User: The target is an SRPBCC domain-containing protein from Betaproteobacteria.

Target sequence: MHQRITLNVGYDQPQEAWDAVMAAYRAMPGWIESDDMPHWFGTESDERYVMASVEPSGIVLEGKMEAFEWEHWVADLCTRLSIVLGRPVGDAES

Starting nanobody, numbered sequentially: EVQLVESGGGLVQPGRSLTLSCAASGFISDSYAVGWYRQAPGKQRELVAAIYSRLILGIDSVRGRFTISRDNAKNSIYLQMNSLRPEDTALYYCARAEDGSLGPSAFDYWGQGTQVTVSS

Structure prediction before any mutation:
């Protein structure tokens, strides 16, 4: 099932915020160490993956995953990001 | 001293592609944010795409059409522009920050720009 969410972390952040975001990404389950943009569990050719990019309105997460697993994985990331950024992080559209 | 020189702009028909290049005289690396901005006449300069570390940023209006990339060994930054539209007509600037900060105030080094004109 194709999944997508935009989180309320806008692009206008200082370096320390982005370094903390990258550290949170590396700590999430399924992290794939590579030179490419952030990926978890697989790549776009796989039946299960997550990838991250940024838009001016926020961090974009997208991929293929079961809805229940996606909701829990994203909630975990939002919890981690809320802690390291010192404010609530969640769906930018809610 | 960091100098940035853009190239690859031109006049193209809608739906065509262009690749912009930016040659940097100073070292670029994963430690610096780099990006592409554009400015149409009478409008404010706006971010098109940026990269810091493995974080890739792009604005909605170019999503799926423009791709930023960086080749640190060649001190070069690229913008691949596909499916060009008349509203993409602008002067395109390459930019580099002094650190990994993103956002319009983060960029300290700017090129002179390369013109992209998409005529209908």
């Amino acid at each position: 099932m194709h999944q997508r969410i935009t989180l309320n972390v806008g692009y206008d952040q200082p370096q320390e915020a982005w370094d903390a975001v990258m550290a949170a990404y590396r700590a999430m389950p399924g992290w794939i160490e590579s030179d490419d943009m952030p990926h978890w569990f697989g790549t776009e050719s796989d039946e299960r993956y997550v990838m991250a990019s940024v838009e001016p309105s926020g961090i974009v997460l997208e991929g293929k995953m079961e809805a229940f697993e996606w909701e829990h994985w994203v909630a975990d990331l939002c919890t981690r990001l809320s802690i390291v950024l010192g404010r609530p992080v969640g769906d930018a559209e809610s | 001293e960091v100098q940035l020189v853009e190239s690859g702009g031109g006049l193209v028909q809608p739906g065509r592609s262009l690749t912009l290049s930016c040659a940097a005289s100073g070292f670029i690396s994963d430690s610096y944010a780099v990006g592409w901005y554009r400015q149409a006449p009478g409008k404010q300069r706006e971010l098109v795409a940026a990269i810091y570390s493995r974080l890739i940023l792009g604005i909605d209006s170019v999503r799926g059409r423009f791709t930023i990339s960086r080749d640190n060994a060649k001190n070069s930054i690229y913008l691949q522009m596909n499916s060009l539209r008349p509203e993409d007509t602008a002067l395109y600037y390459c930019a580099r920050a002094e650190d990994g900060s993103l956002g319009p105030s983060a960029f300290d080094y700017w090129g002179q720009g390369t013109q992209v004109t998409v005529s209908s």

Reply: All structures and binding effects here are predicted by computation, not measured.

User: What does arginine in place of the binder's Tyr52 do?

Reply: Tyr52, in CDR2, rests against target Gln15 and Trp18 and hydrogen-bonds to Asp19. Arginine ranks worse than the starting baseline. No reliable pose emerges, so losing the ring's fit is only a possible cause.

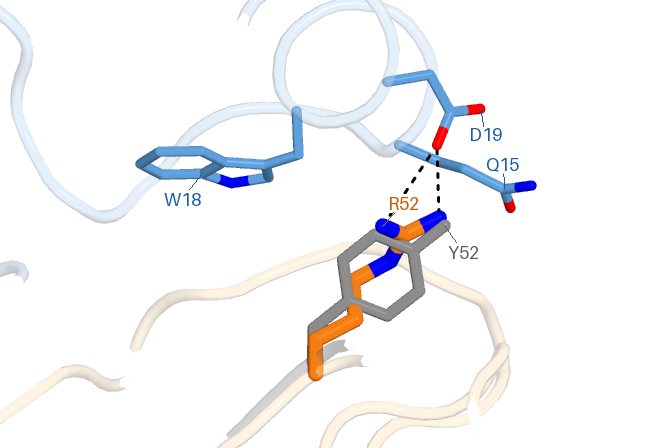
Arginine (orange) in place of Tyr52 (gray), with target Gln15, Trp18 and Asp19 (blue). The close-ups each come from a single predicted structure, whose polar contacts are dashed; the description keeps to bonds found in a majority of the models.

User: And threonine in place of Ser31?

Reply: This CDR1 serine only grazes target Gln15. The substitution is inferior by the score. The binder cannot be placed confidently, and so faint a contact does not explain why.

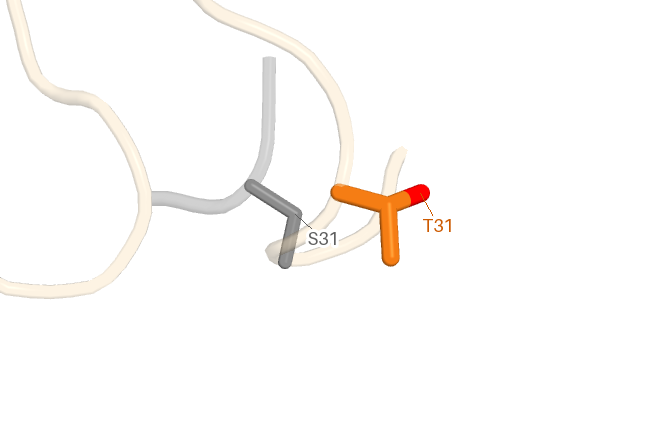
Threonine in place of Ser31.

User: Glycine in place of Asp99?

Reply: Asp99, in CDR3, lies against target Gln15. The ranking hardly moves, so the baseline stays. Glycine just brushes Gln15, while binder Ser101 shifts its hydrogen bond from that residue's backbone to Gln13's, perhaps compensating.

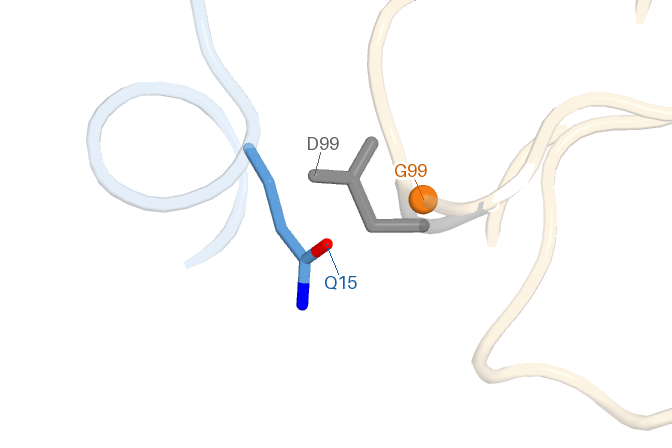
Glycine in place of Asp99, with target Gln15.

User: What about isoleucine in place of Leu55?

Reply: Leu55, in CDR2, meets Trp18 and Met22 on a target helix. Isoleucine ranks far better and enters the baseline. It keeps both partners, and binder Arg54 now also reaches Met22. Branching nearer the backbone may fit this hydrophobic patch more snugly.

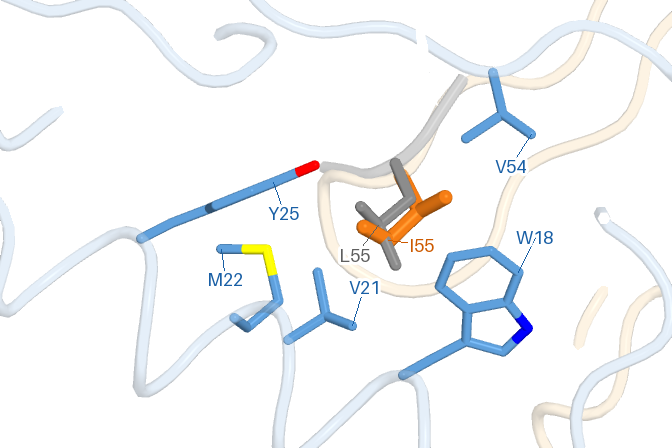
Isoleucine in place of Leu55, with target Trp18, Val21, Met22, Tyr25 and Val54.

User: Lysine in place of Pro104?

Reply: This CDR3 proline sits against target Tyr11. Lysine is expected to reduce affinity. It leaves Tyr11 and only skims target Asp12, though these contacts alone do not establish the cause.

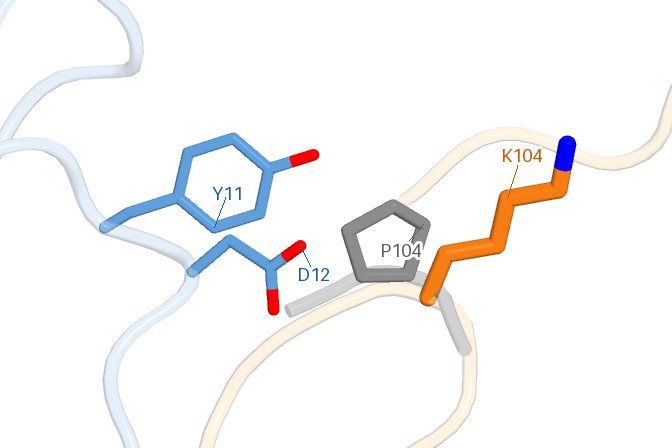
Lysine in place of Pro104, with target Tyr11 and Asp12.

User: And lysine in place of Leu57?

Reply: Leu57, in CDR2, contacts target Tyr11, Val54 and Glu55. This step ranks far worse and yields no dependable pose. A charged group probably suits the largely nonpolar surface of Tyr11 and Val54 poorly.

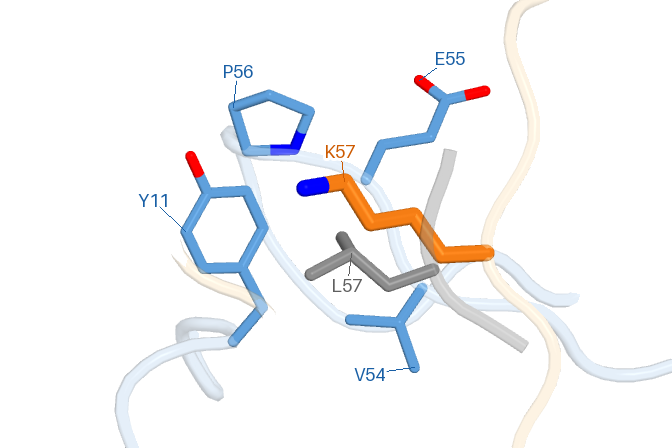
Lysine in place of Leu57, with target Tyr11, Val54, Glu55 and Pro56.

User: How about aspartate in place of Ser31, tyrosine in place of Gly58 and threonine in place of Asp99 together?

Reply: Ser31 grazes target Gln15, Asp99 lies against it, and Gly58 in CDR2 pairs backbone to backbone with target Val54. The combination is superior by the score and becomes the baseline.

Tyr58 keeps the backbone hydrogen bond, while Asp31 and Thr99 only brush Gln15. Binder Arg63 trades its salt bridge with target Glu62 for hydrogen bonds to Ser53 and the Val54 backbone, and binder Leu57 leaves target Glu55. Replacing a flexible glycine may steady the loop, but this step isolates no substitution.

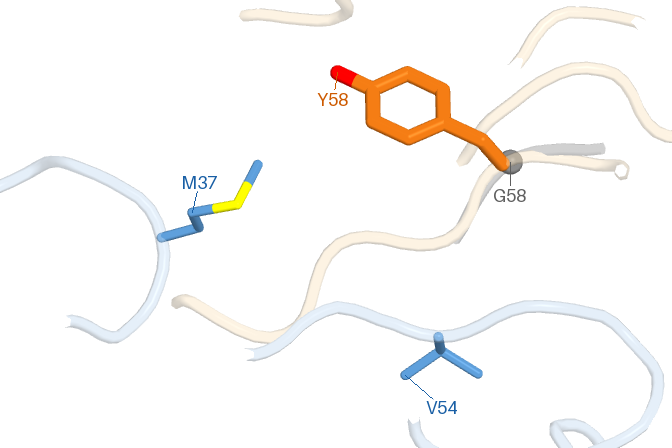
Tyrosine in place of Gly58, with target Met37 and Val54.

User: What does serine back in place of Asp31 do?

Reply: Asp31 has only marginal contact with target Gln15. The two rank about equally, and aspartate stays. Serine is just as peripheral, suggesting that position 31 contributes little to the preceding gain.

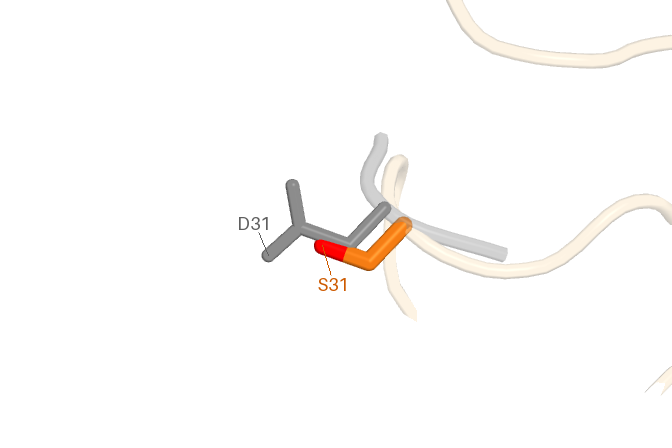
Serine in place of Asp31.

User: Leucine in place of Ile28?

Reply: Ile28, in CDR1, has no lasting contact with the target. Predicted affinity is essentially unchanged, so isoleucine remains. Leucine also stays clear, and a new salt bridge from binder Arg54 to target Glu33 brings no evident benefit.

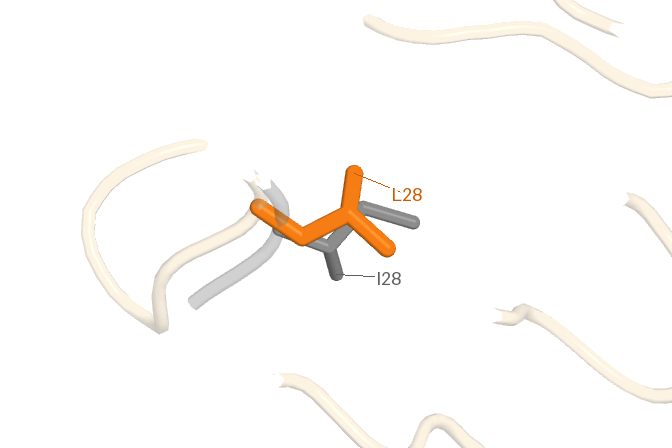
Leucine in place of Ile28.

User: Threonine in place of Ser53?

Reply: This CDR2 serine scarcely reaches target Met22. The variant is about level with the baseline and is not kept. Threonine touches Met22 just as lightly, so its extra methyl probably adds little.

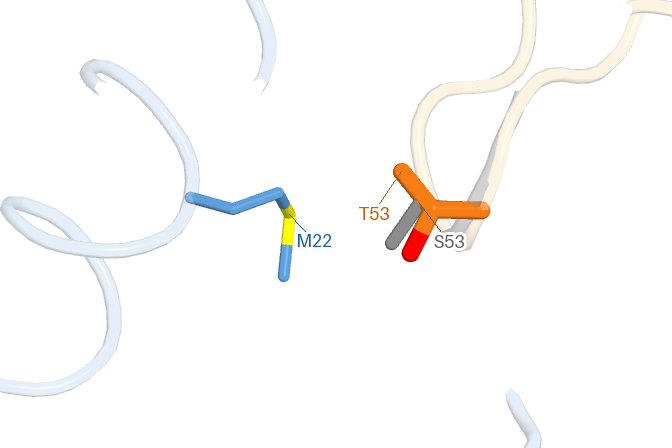
Threonine in place of Ser53, with target Met22.

User: What of tryptophan in place of Tyr52, tyrosine in place of Thr99 and isoleucine in place of Pro104?

Reply: Tyr52 contacts target Gln15, Trp18 and Asp19, hydrogen-bonding to the last. Thr99 skims Gln15, and Pro104 meets target Tyr11. This set ranks far worse. No trustworthy pose results; the larger side chains may crowd the interface, but none can be blamed individually.

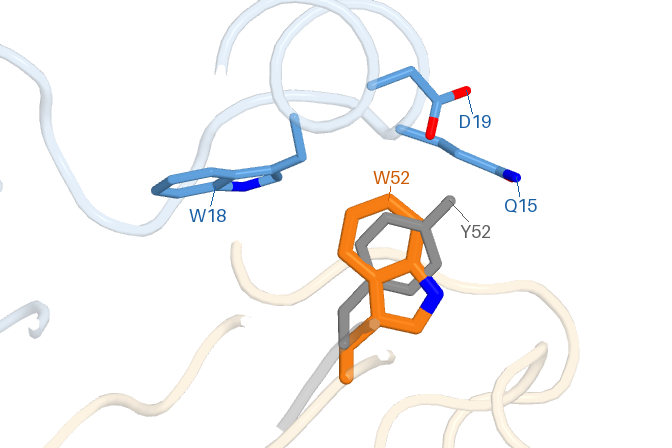
Tryptophan in place of Tyr52, with target Gln15, Trp18 and Asp19.

User: Aspartate in place of Thr99?

Reply: Thr99 makes only glancing contact with target Gln15. Restoring aspartate is expected to enhance affinity, and it joins the baseline. Its contact is equally faint, leaving the gain unexplained. With Asp31 neutral and Thr99 unfavorable, Tyr58 is the likely source of that trio's advantage.

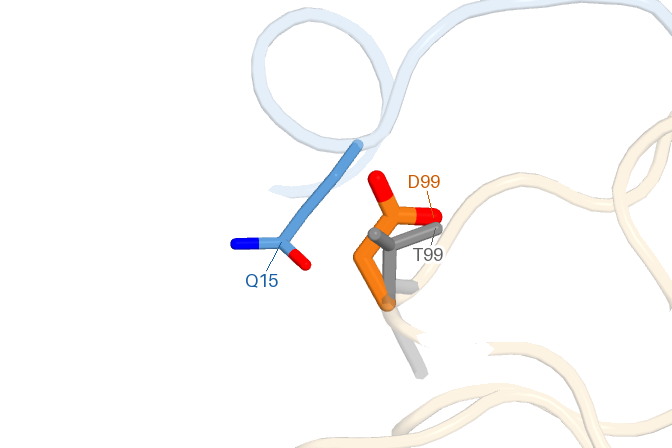
Aspartate in place of Thr99, with target Gln15.

User: And threonine in place of Asp99, glutamate in place of Pro104 and lysine in place of Asp108?

Reply: Within CDR3, Asp99 brushes target Gln15, Pro104 rests on target Tyr11, and Asp108 has no consistent partner. The result is comparable by the score, so the baseline holds.

Thr99 still brushes Gln15, while Glu104 and Lys108 make no stable contact. Binder Leu47 loses Tyr11, and binder Ser101 moves its hydrogen bond from the backbone of target Gln15 to that of Gln13. The other substitutions may offset threonine's cost, but the contacts do not show how.

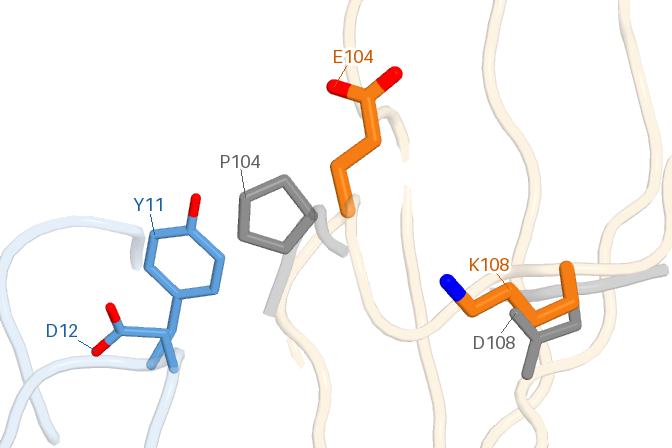
Glutamate in place of Pro104 and lysine in place of Asp108, with target Tyr11 and Asp12.

User: What about leucine in place of Ile55, threonine in place of Ile56 and serine in place of Tyr58?

Reply: In CDR2, Ile55 presses against target Trp18 and Met22, and Ile56 against target Met37. Both Ile56 and Tyr58 form backbone hydrogen bonds with target Val54. The variant is far inferior by the score.

Those backbone bonds survive and Leu55 keeps both partners, but Thr56 loses Met37. Binder Arg63 exchanges its hydrogen bonds to target Ser53 and Val54 for packing and a salt bridge with Glu55. Poorer hydrophobic fit is plausible, especially given the earlier comparison at 55, though each substitution's share is unknown.

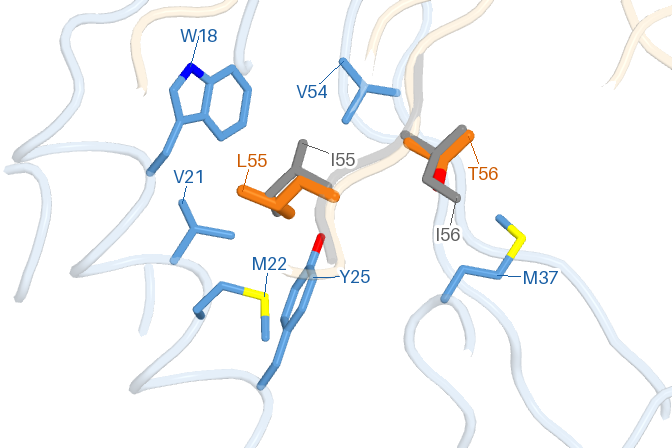
Leucine in place of Ile55 and threonine in place of Ile56, with target residues including Trp18, Met22, Met37 and Val54.

User: How does arginine in place of Tyr52 fare on this baseline?

Reply: Tyr52 lies along target Gln15, Trp18 and Asp19, with its hydrogen bond to Asp19. Arginine is expected to reduce affinity greatly. It forms a salt bridge with Asp19, but the ring's packing disappears, as do hydrogen bonds from binder Arg54 to target Ser34 and binder Ser101 to target Gln15. Charge pairing apparently cannot replace that fit.

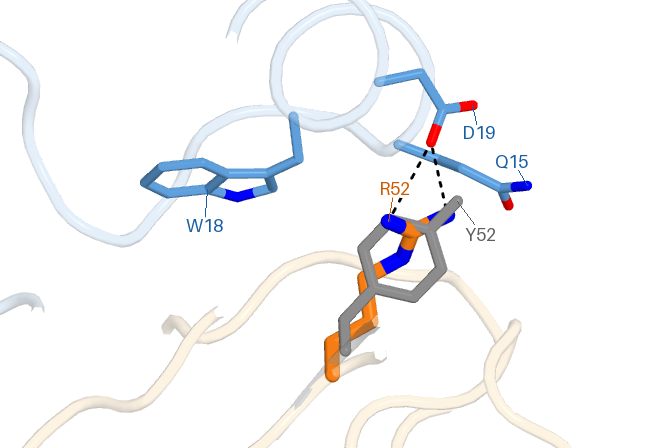
Arginine in place of Tyr52, with target Gln15, Trp18 and Asp19.

User: Glutamate in place of Pro104, by itself?

Reply: Pro104 leans on target Tyr11. The ranking is much the same, and proline stays. Glutamate finds no steady partner, so proline's contact looks dispensable. Lysine's earlier penalty may therefore reflect its charge or the different baseline.

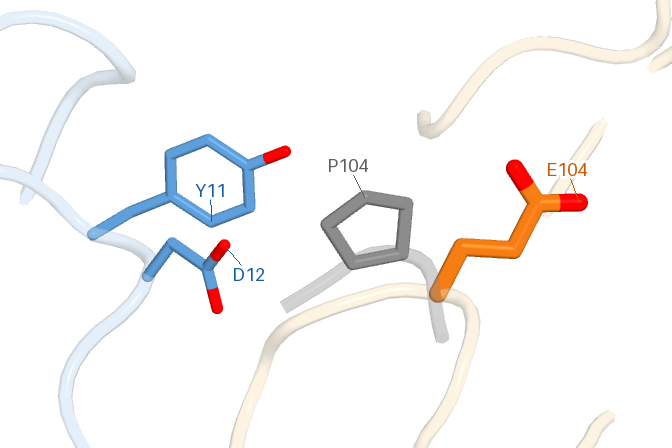
Glutamate in place of Pro104, with target Tyr11 and Asp12.

User: Phenylalanine in place of Tyr52?

Reply: Tyrosine offers its ring to target Gln15 and Trp18 and its hydroxyl to Asp19. Phenylalanine ranks worse. It retains Gln15 and Trp18 but loses Asp19. Hydrogen bonds also vanish from binder Arg54 to target Ser34 and the Asp36 backbone, and from binder Ser101 to the Gln15 backbone. The hydroxyl probably helps position both loops.

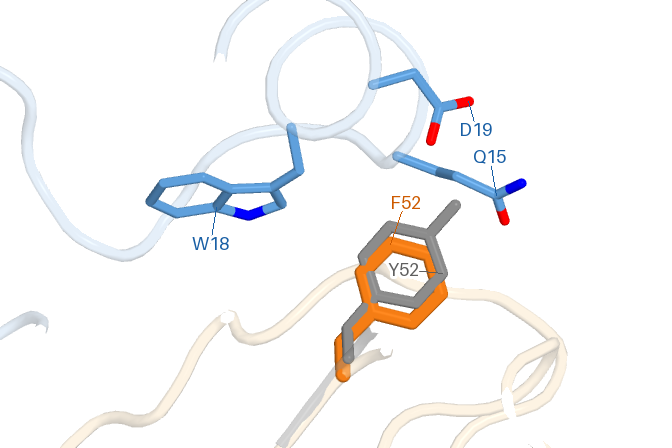
Phenylalanine in place of Tyr52, with target Gln15, Trp18 and Asp19.

User: Which design ranks best overall?

Reply: The baseline carrying aspartate in place of Ser31, isoleucine in place of Leu55 and tyrosine in place of Gly58. It ranks far better than the start, with a confidently predicted interface.

Its sequence: EVQLVESGGGLVQPGRSLTLSCAASGFISDDYAVGWYRQAPGKQRELVAAIYSRIILYIDSVRGRFTISRDNAKNSIYLQMNSLRPEDTALYYCARAEDGSLGPSAFDYWGQGTQVTVSS

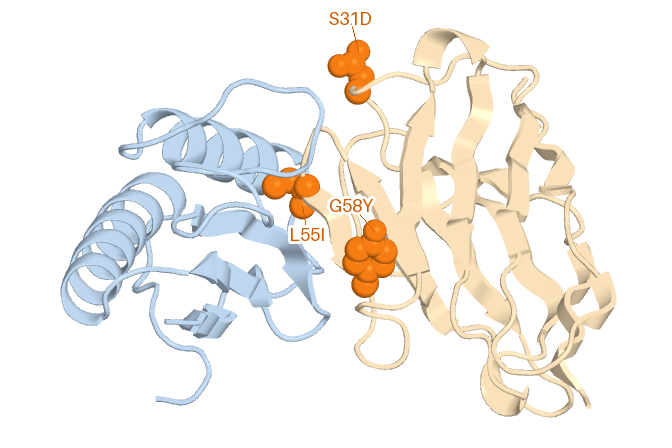
The final complex, with the target pale blue, the binder pale orange and side chains that differ from the start as orange spheres.

User: What does this target want from a binder?

Reply: The predictions favor an interface built around CDR2. Position 52 prefers tyrosine, with a ring for target Gln15 and Trp18 and a hydroxyl for Asp19. Position 55 prefers isoleucine over leucine against target Trp18 and Met22. Nonpolar Leu57 covers target Tyr11 and Val54, and Ile56 meets target Met37, although its contribution is not isolated. Backbone bonds from binder positions 56 and 58 hold target Val54, with tyrosine probably preferable at 58.

In CDR3, aspartate ranks above threonine at 99, while 104 tolerates proline or glutamate. The predictions argue against arginine or phenylalanine at 52, lysine at 57 or 104, threonine at 31, and enlarging 52, 99 and 104 together. Here, preserving hydrophobic fit looks more valuable than adding a salt bridge.